# Shaping a minibinder for a Gilliamella DUF3077 protein

The target is a DUF3077 domain-containing protein from Gilliamella: MYNPVNYLLSTSASKEELREVLSIANDGIGAIADTLRCADLTTVDDETMNQFGSALLILKGVIENAFIKMEESTNE

The starting design is a 76-residue minibinder: SDLEDIVYDYLDEARESVERSNMSPEKKEQIRRKIDRLERRLDRIVDDDDDDDDERRRRKIIIVLIPVEAALILIQ

Backbone model:
């Protein structure tokens, strides 16, 4: 399994659900970015940085899957 | 249910960590705003009781949980 977030999105999600999922993931990325810019990182160890990177990869995967599913459910 | 309660608890813990941190008031406000946005997303998921698929609902909640956990880890 290349992307664990595949379990996070249904195969029959509506456009409204996909937009909601995109908004949540985008807000999450923003929260992580603000924390990175605001927090003191000098005491952060490698394991914590890896967990942060993993969180970003998961949110990226959510966004990628939502775009793919939006193309599948395009309202032409 | 239990997943919703867990994520609300993590949001509260993240807020407490922000307030305990050495960050400037401006930086705390930036992160606080992002935590508030994530909570509003969770509120919408919880209040949207027309979904006939508990799995979709849980997936949305997990997508909120990911950035909340990451932010909490980074602020420690």

The site is mostly helical. The binder's third helix lies along a hydrophobic surface that includes target L8, V21, I24, I32, F52 and L59, with basic side chains near its start reaching target E17 and E20. The second helix follows a more polar strip, past target D27 and D34 to C38.

All structures here are model-generated, and the effects on binding are predicted from those interfaces rather than measured. Each variant adds mutations to the baseline, the best binder design up to that point.

## 1. What does R59L do near the target's N-terminus?

Binder R59, in the third helix, hydrogen-bonds to the backbone of target Y7 and lies against the stretch from Y7 to S10. Leucine is predicted to diminish binding, so the starting design remains the baseline. The variant cannot be placed reliably on the target, leaving it unclear whether the cost comes from losing arginine or from accommodating leucine.

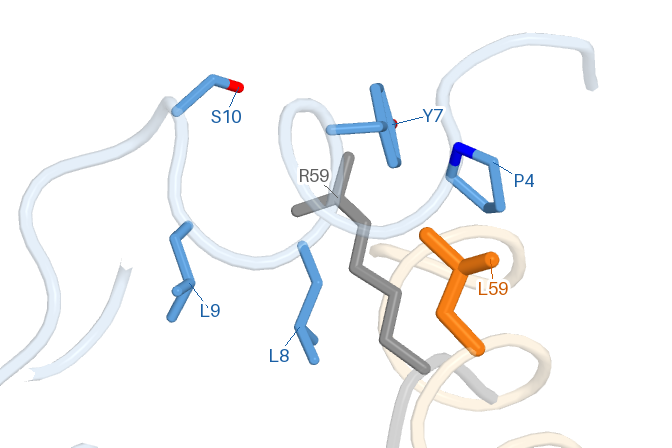
R59L is shown with the old side chain in gray, the new one in orange, and target P4, Y7, L8, L9 and S10 in blue. The close-ups each come from a single predicted structure, whose polar contacts are dashed; the text goes by what most predictions agree on, which may be fewer bonds.

## 2. How do R41W and R56Q fare together?

In the second helix, binder R41 touches target S23 and I24 and forms a salt bridge with D27. In the third, binder R56 hydrogen-bonds to target S12 and pairs with E17. The combination is predicted to be deleterious and is dropped. No dependable bound arrangement emerges. Removing positive charges opposite acidic residues is a plausible cause, though tryptophan's bulk could also matter.

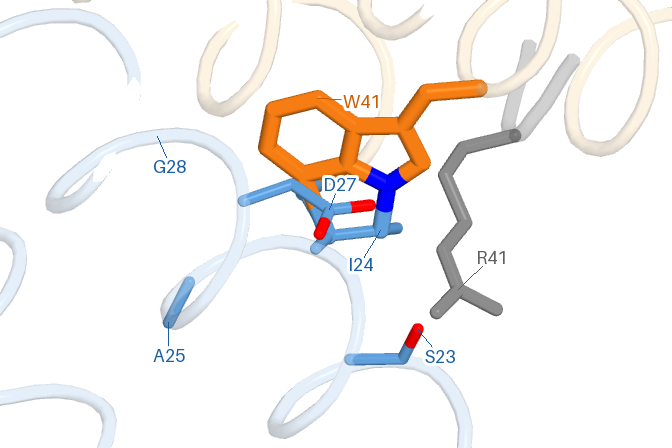
R41W appears beside target S23, I24, A25, D27 and G28.

## 3. What comes of adding a hydroxyl with A70S?

Binder A70, in the third helix, rests against target I32. Serine is predicted to boost binding greatly, and this variant becomes the baseline.

The serine only grazes target Q51, F52 and A55. Elsewhere, binder I63, A71 and L72 gain contacts with target A25, F52 and A31, respectively, while others disappear, including binder L74 with target T35. The helix may settle differently, but serine's own contacts do not explain so large a gain.

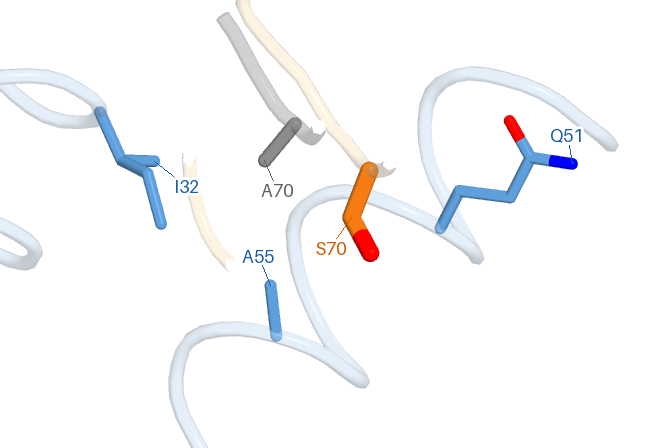
A70S is shown with target I32, Q51 and A55.

## 4. How does the second helix respond to Q30I?

Binder Q30 touches target D34 and C38 and hydrogen-bonds to that aspartate. The mutation is predicted to be beneficial and is carried forward. Isoleucine keeps both neighbors without the hydrogen bond, suggesting that nonpolar surface suits the patch beside target C38. Farther away, binder I45 meets target I24, and binder L72 leaves target A31.

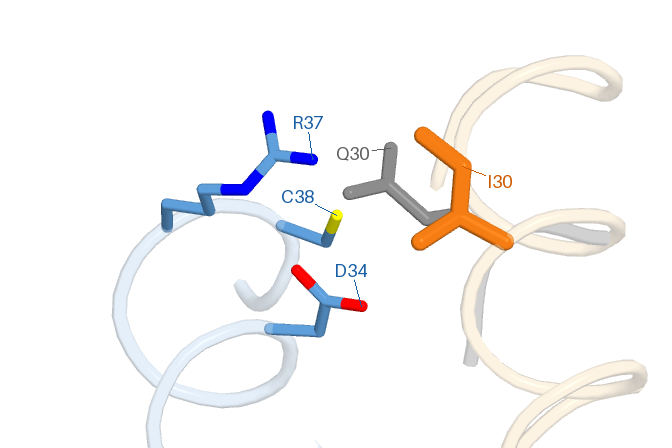
Q30I sits alongside target D34, R37 and C38.

## 5. Does the extra bulk of A71I matter?

Binder A71, late in the third helix, contacts target F52. Isoleucine is predicted to be neutral, and the baseline keeps alanine. The larger side chain merely brushes target A31 and T35, with contacts gained and lost elsewhere. It seems to be tolerated without finding a pocket to fill.

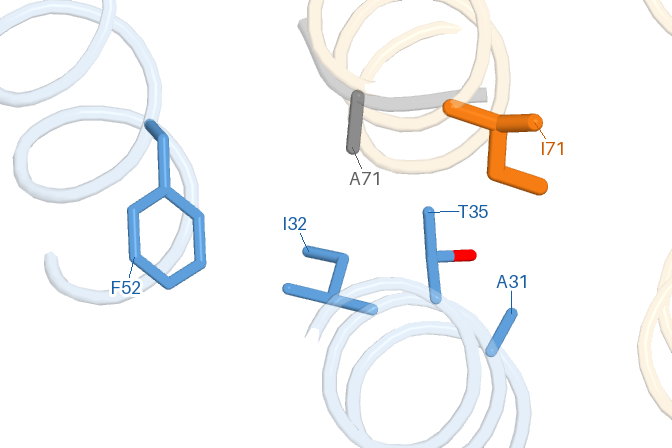
A71I is drawn among target A31, I32, T35 and F52.

## 6. What happens when E69T removes a charge?

Binder E69, in the third helix, makes only glancing contact with target Y2. Threonine is predicted to diminish binding and is not kept. It has no consistent target partner, and a salt bridge between binder R59 and target E17 disappears as other contacts form. The contacts give no clear explanation, though threonine's lower helix propensity may contribute.

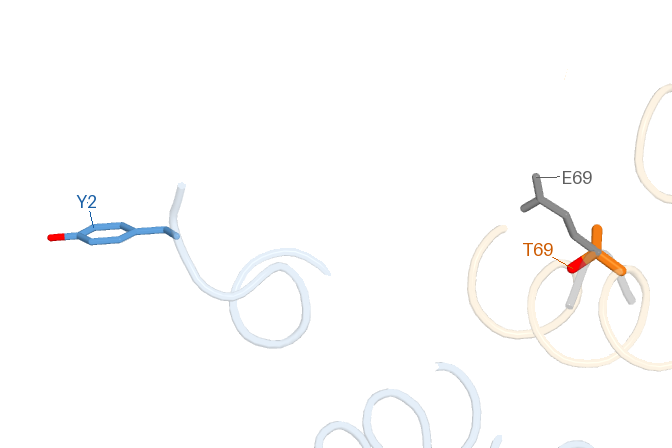
E69T is shown near target Y2.

## 7. What do M23W and K27M change around target C38?

Binder M23, in a loop, touches target C38 and A39, while binder K27 reaches the same cysteine from the second helix. The pair is predicted to be strongly deleterious, so the baseline stands. Both new side chains still meet target C38, but the A39 contact goes, as does the bridge from binder R59 to target E17. Tryptophan may fit poorly or lysine's charge may matter; the effects cannot be separated.

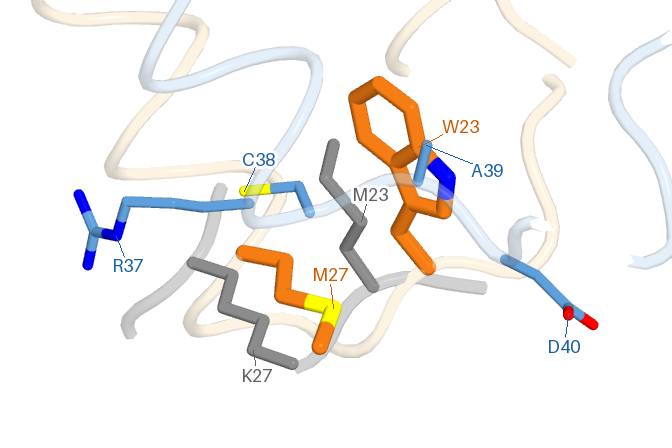
M23W and K27M appear with target R37, C38, A39 and D40.

## 8. What follows from combining I31M and P67M?

Binder I31, in the second helix, lies against target D34 and C38. Binder P67, in the third, sits over target G28 and I32. These mutations are predicted to diminish binding sharply and are discarded, with no reliable placement for the variant. A glycine lets a neighboring helix approach closely, so methionine opposite target G28 may be too long, although I31M could also be responsible.

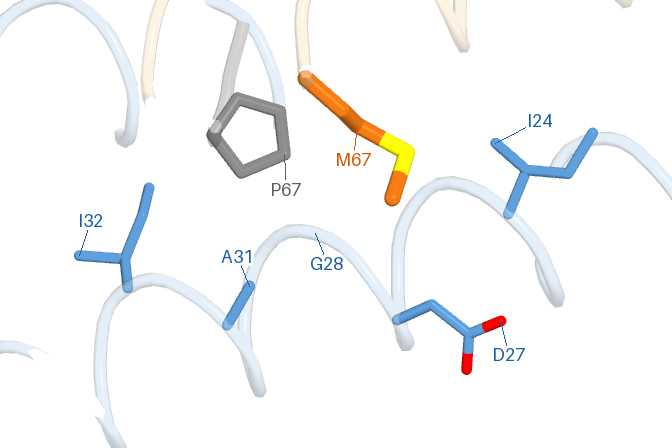
P67M is shown with target I24, D27, G28, A31 and I32.

## 9. How does resizing side chains with I31F and I63V play out?

Binder I31 contacts target D34 and C38, and binder I63, in the third helix, nestles among target V21, I24, A25 and V62. The variant is predicted to be highly deleterious and is set aside. Its bound position is uncertain. Phenylalanine might crowd its neighbors, or valine might underfill the hydrophobic patch. Both variants that replace binder I31 fare badly, but neither isolates that change.

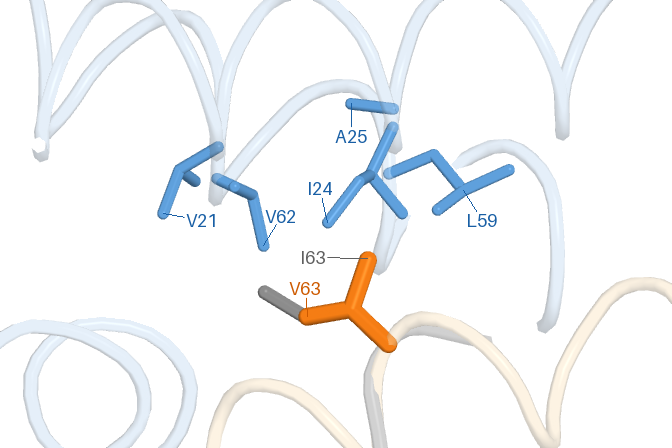
I63V is drawn with target V21, I24, A25, L59 and V62.

## 10. What is the effect of I45Y with R56N?

Binder I45, in the second helix, touches target I24, while binder R56 hydrogen-bonds to target S12 and forms a salt bridge with E17. Together the mutations are predicted to diminish binding greatly, and neither is retained.

The tyrosine keeps target I24 and adds a hydrogen bond to E20. The asparagine hydrogen-bonds to target E17 but loses S12 and the charge pairing. New salt bridges from binder R41 and R44 to target E20 do not rescue the variant. Arginine's reach and charge at binder position 56 may matter, though the tyrosine could share the blame.

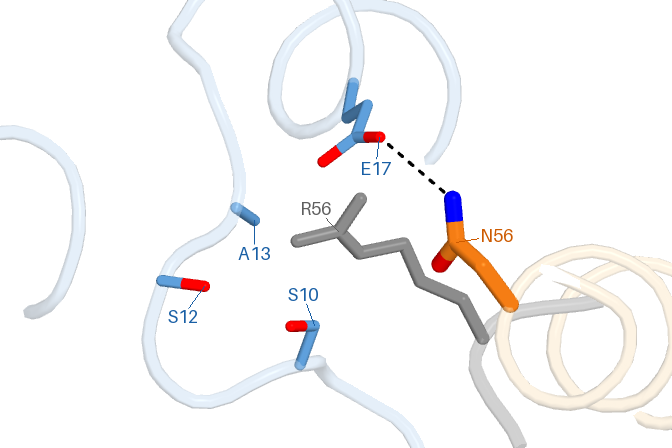
R56N appears beside target S10, S12, A13 and E17.

## 11. Where do K34Q and I63L take the design?

Binder K34, in the second helix, lies across target G30 and A31 and forms a salt bridge with D34. Binder I63 meets target V21, I24, A25 and V62. This pair is predicted to boost binding, and both mutations enter the baseline.

Glutamine retains target A31 and hydrogen-bonds to D34. Leucine exchanges target A25 for L8, and binder E55 gains a hydrogen bond to target Y7. Leucine's shape may suit the hydrophobic patch better, but the credit belongs to the pair.

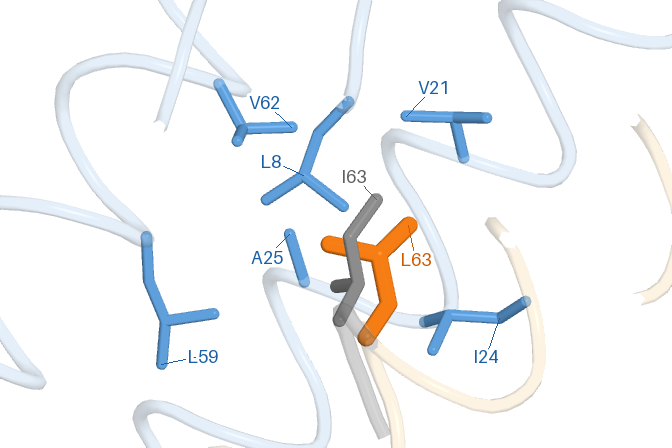
I63L is shown among target L8, V21, I24, A25, L59 and V62.

## 12. What does trimming the side chain with Q34A do?

Binder Q34 touches target A31 and hydrogen-bonds to target D34. Alanine is predicted to be neutral, so glutamine stays. The alanine reaches only target A31, and binder R37 loses its salt bridge with target D27. The hydrogen bond to target D34 therefore appears to add little overall, perhaps because water can satisfy the same groups.

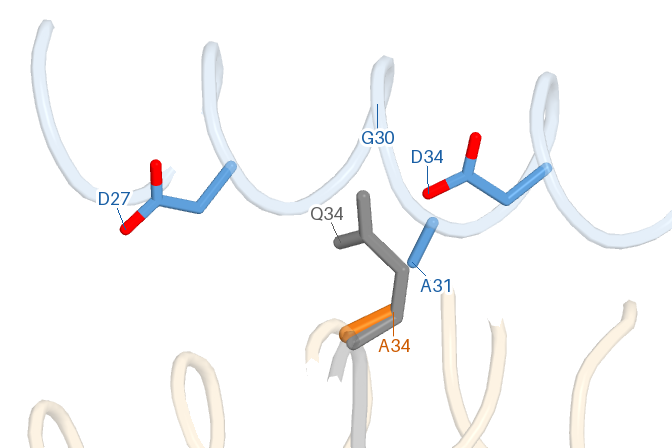
Q34A is drawn beside target D27, G30, A31 and D34.

## 13. How does R59I compare with the baseline?

Binder R59 still hydrogen-bonds to the backbone of target Y7 and rests against Y7 and L8. The mutation is predicted to leave binding essentially unchanged and is not adopted. Isoleucine contacts target P4 and Y7, while binder R56 picks up a hydrogen bond to that tyrosine, possibly compensating. Arginine thus seems dispensable here, and the earlier R59L result may reflect leucine's shape or the different baseline.

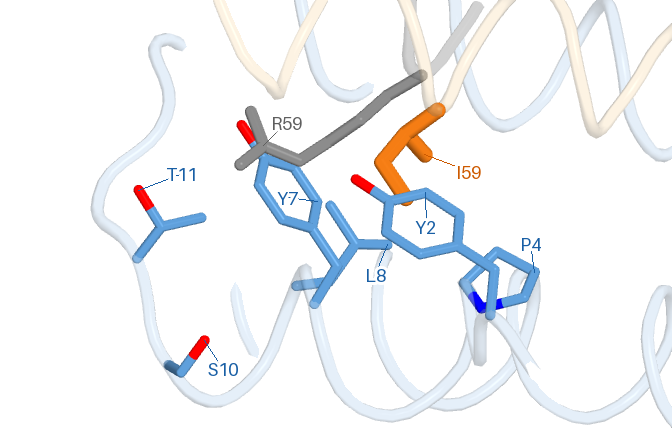
R59I appears with target Y2, P4, Y7, L8, S10 and T11.

## 14. What do S70P and I75L do near the binder's C-terminus?

Binder S70 skims target I32, Q51, F52 and A55, and binder I75 only brushes target T35 and A39. The combination is predicted to be beneficial and becomes the baseline.

Proline sits firmly against target Q51 and F52, and leucine against target T35. Binder L74 also gains target A39, L41 and V44. Proline usually disturbs a helix, but here a local adjustment may bring the helix end closer to the target. Either mutation could drive the gain.

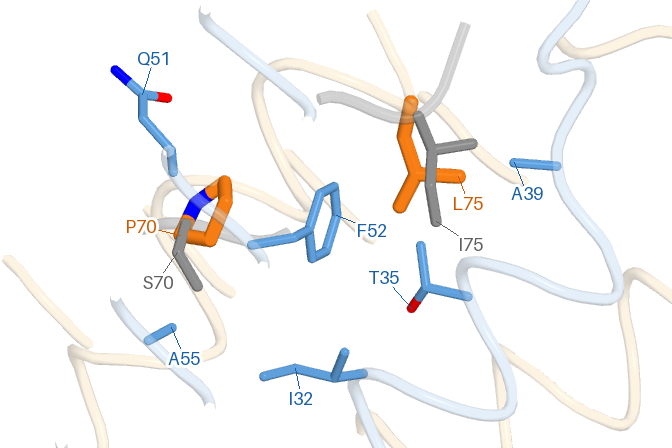
S70P and I75L are shown with target I32, T35, A39, Q51, F52 and A55.

## 15. How do the charge changes R37N and K60E affect the interface?

Binder R37, in the second helix, forms a salt bridge with target D27. Binder K60, in the third, pairs with target E20 and touches E17 and I24. The variant is predicted to be neutral, leaving the baseline in place.

Asparagine hydrogen-bonds to target D27, while glutamate keeps target I24 but sits near the like charge of E20. Binder R41 gains a salt bridge to target E20 and a hydrogen bond to S23, which may offset the losses.

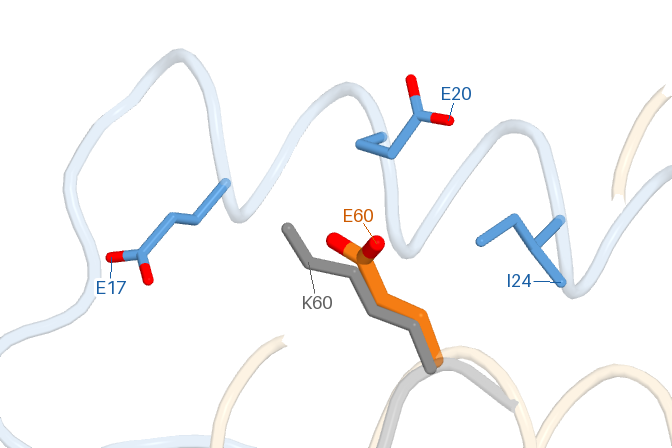
K60E is drawn next to target E17, E20 and I24.

## 16. What results from pairing K27L with I73H?

Binder K27 contacts target C38, and binder I73, near the end of the third helix, contacts target T48. The mutations are predicted to be severely deleterious and are left behind. No trustworthy complex is obtained. Histidine may be too polar to replace isoleucine, or losing binder K27 may be costly, which would also fit the earlier variant containing K27M.

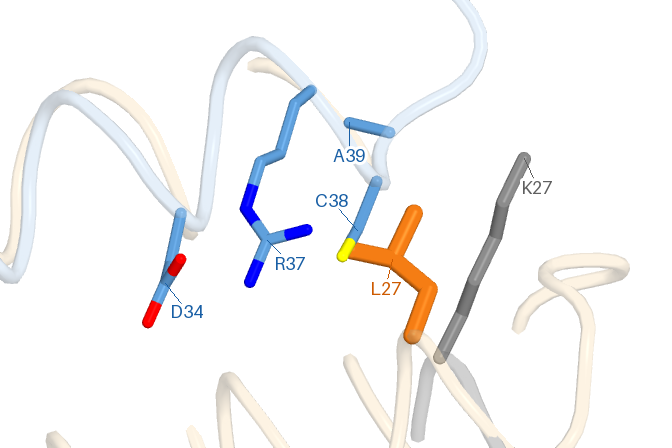
K27L is shown near target D34, R37, C38 and A39, with the variant laid onto the earlier design's pose.

## 17. How does the design respond to Q34H and L75S?

Binder Q34 hydrogen-bonds to target D34 and the backbone of A31, while binder L75 leans on target T35. This pair is predicted to diminish binding markedly, and the baseline holds.

Histidine keeps the bond to target D34 and finds the backbone of G30. Serine makes no lasting contact, and binder A71 also loses target T35. Since binder position 34 tolerates alanine, losing the leucine is a reasonable suspect, though histidine's bulk cannot be excluded.

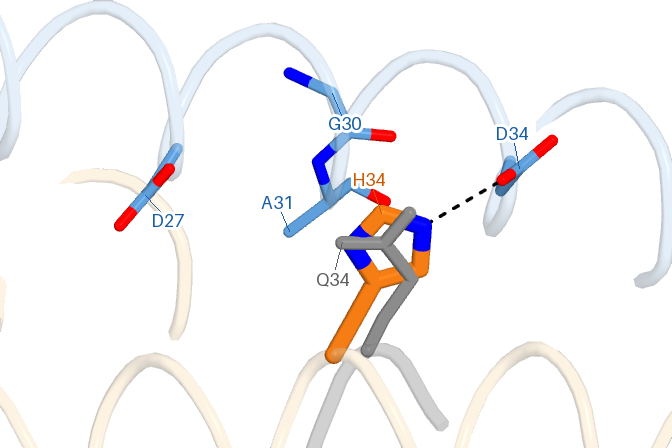
Q34H appears alongside target D27, G30, A31 and D34.

## Which design comes out ahead?

The best design is variant 14, which differs from the start by Q30I, K34Q, I63L, A70P (by way of serine) and I75L. It is predicted to bind far better than the starting design, and its interface is modelled with confidence.

Its sequence is: SDLEDIVYDYLDEARESVERSNMSPEKKEIIRRQIDRLERRLDRIVDDDDDDDDERRRRKIILVLIPVEPALILLQ

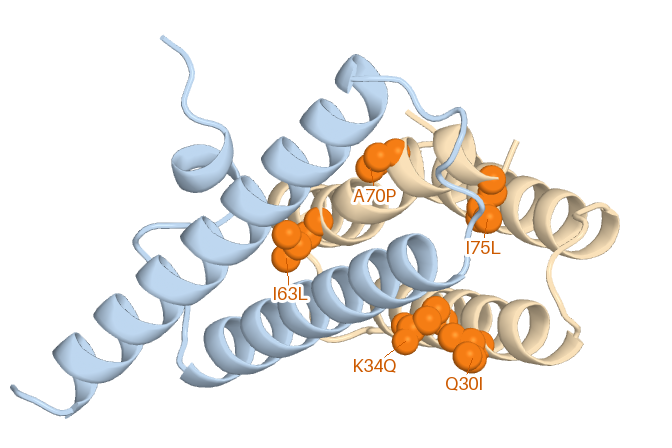
The whole final complex shows the target in pale blue and the binder in pale orange, with side chains that differ from the start as orange spheres.

## What does this target want from a binder?

The predictions favor a closely fitting, hydrophobic third helix. Binder L63 covers target V21, I24 and V62, binder I66 meets target A55 and L59, and binder P67 lies over target G28 and I32. Binder position 70 does well with a compact residue facing target Q51 and F52: serine, or proline together with L75. Nonpolar binder residues I73, L74 and L75 extend the interface across target T48, L41, V44 and T35.

On the second helix, the predictions favor isoleucine at binder positions 30 and 31 beside target C38, with binder M23 and K27 retained nearby. They also support keeping binder R41 and R56 opposite target D27 and E17. Apart from position 30, this evidence comes from paired mutations. Other polar contacts look more negotiable, since Q34A, R59I and the R37N and K60E pair are each predicted to be neutral.

The predictions argue against R59L and E69T and, less certainly, against larger residues at binder positions 23, 31, 45 and 67, a smaller one at 63, or polar ones at 73 and 75. Overall, they favor a snug nonpolar fit over simply adding bulk or hydrogen bonds.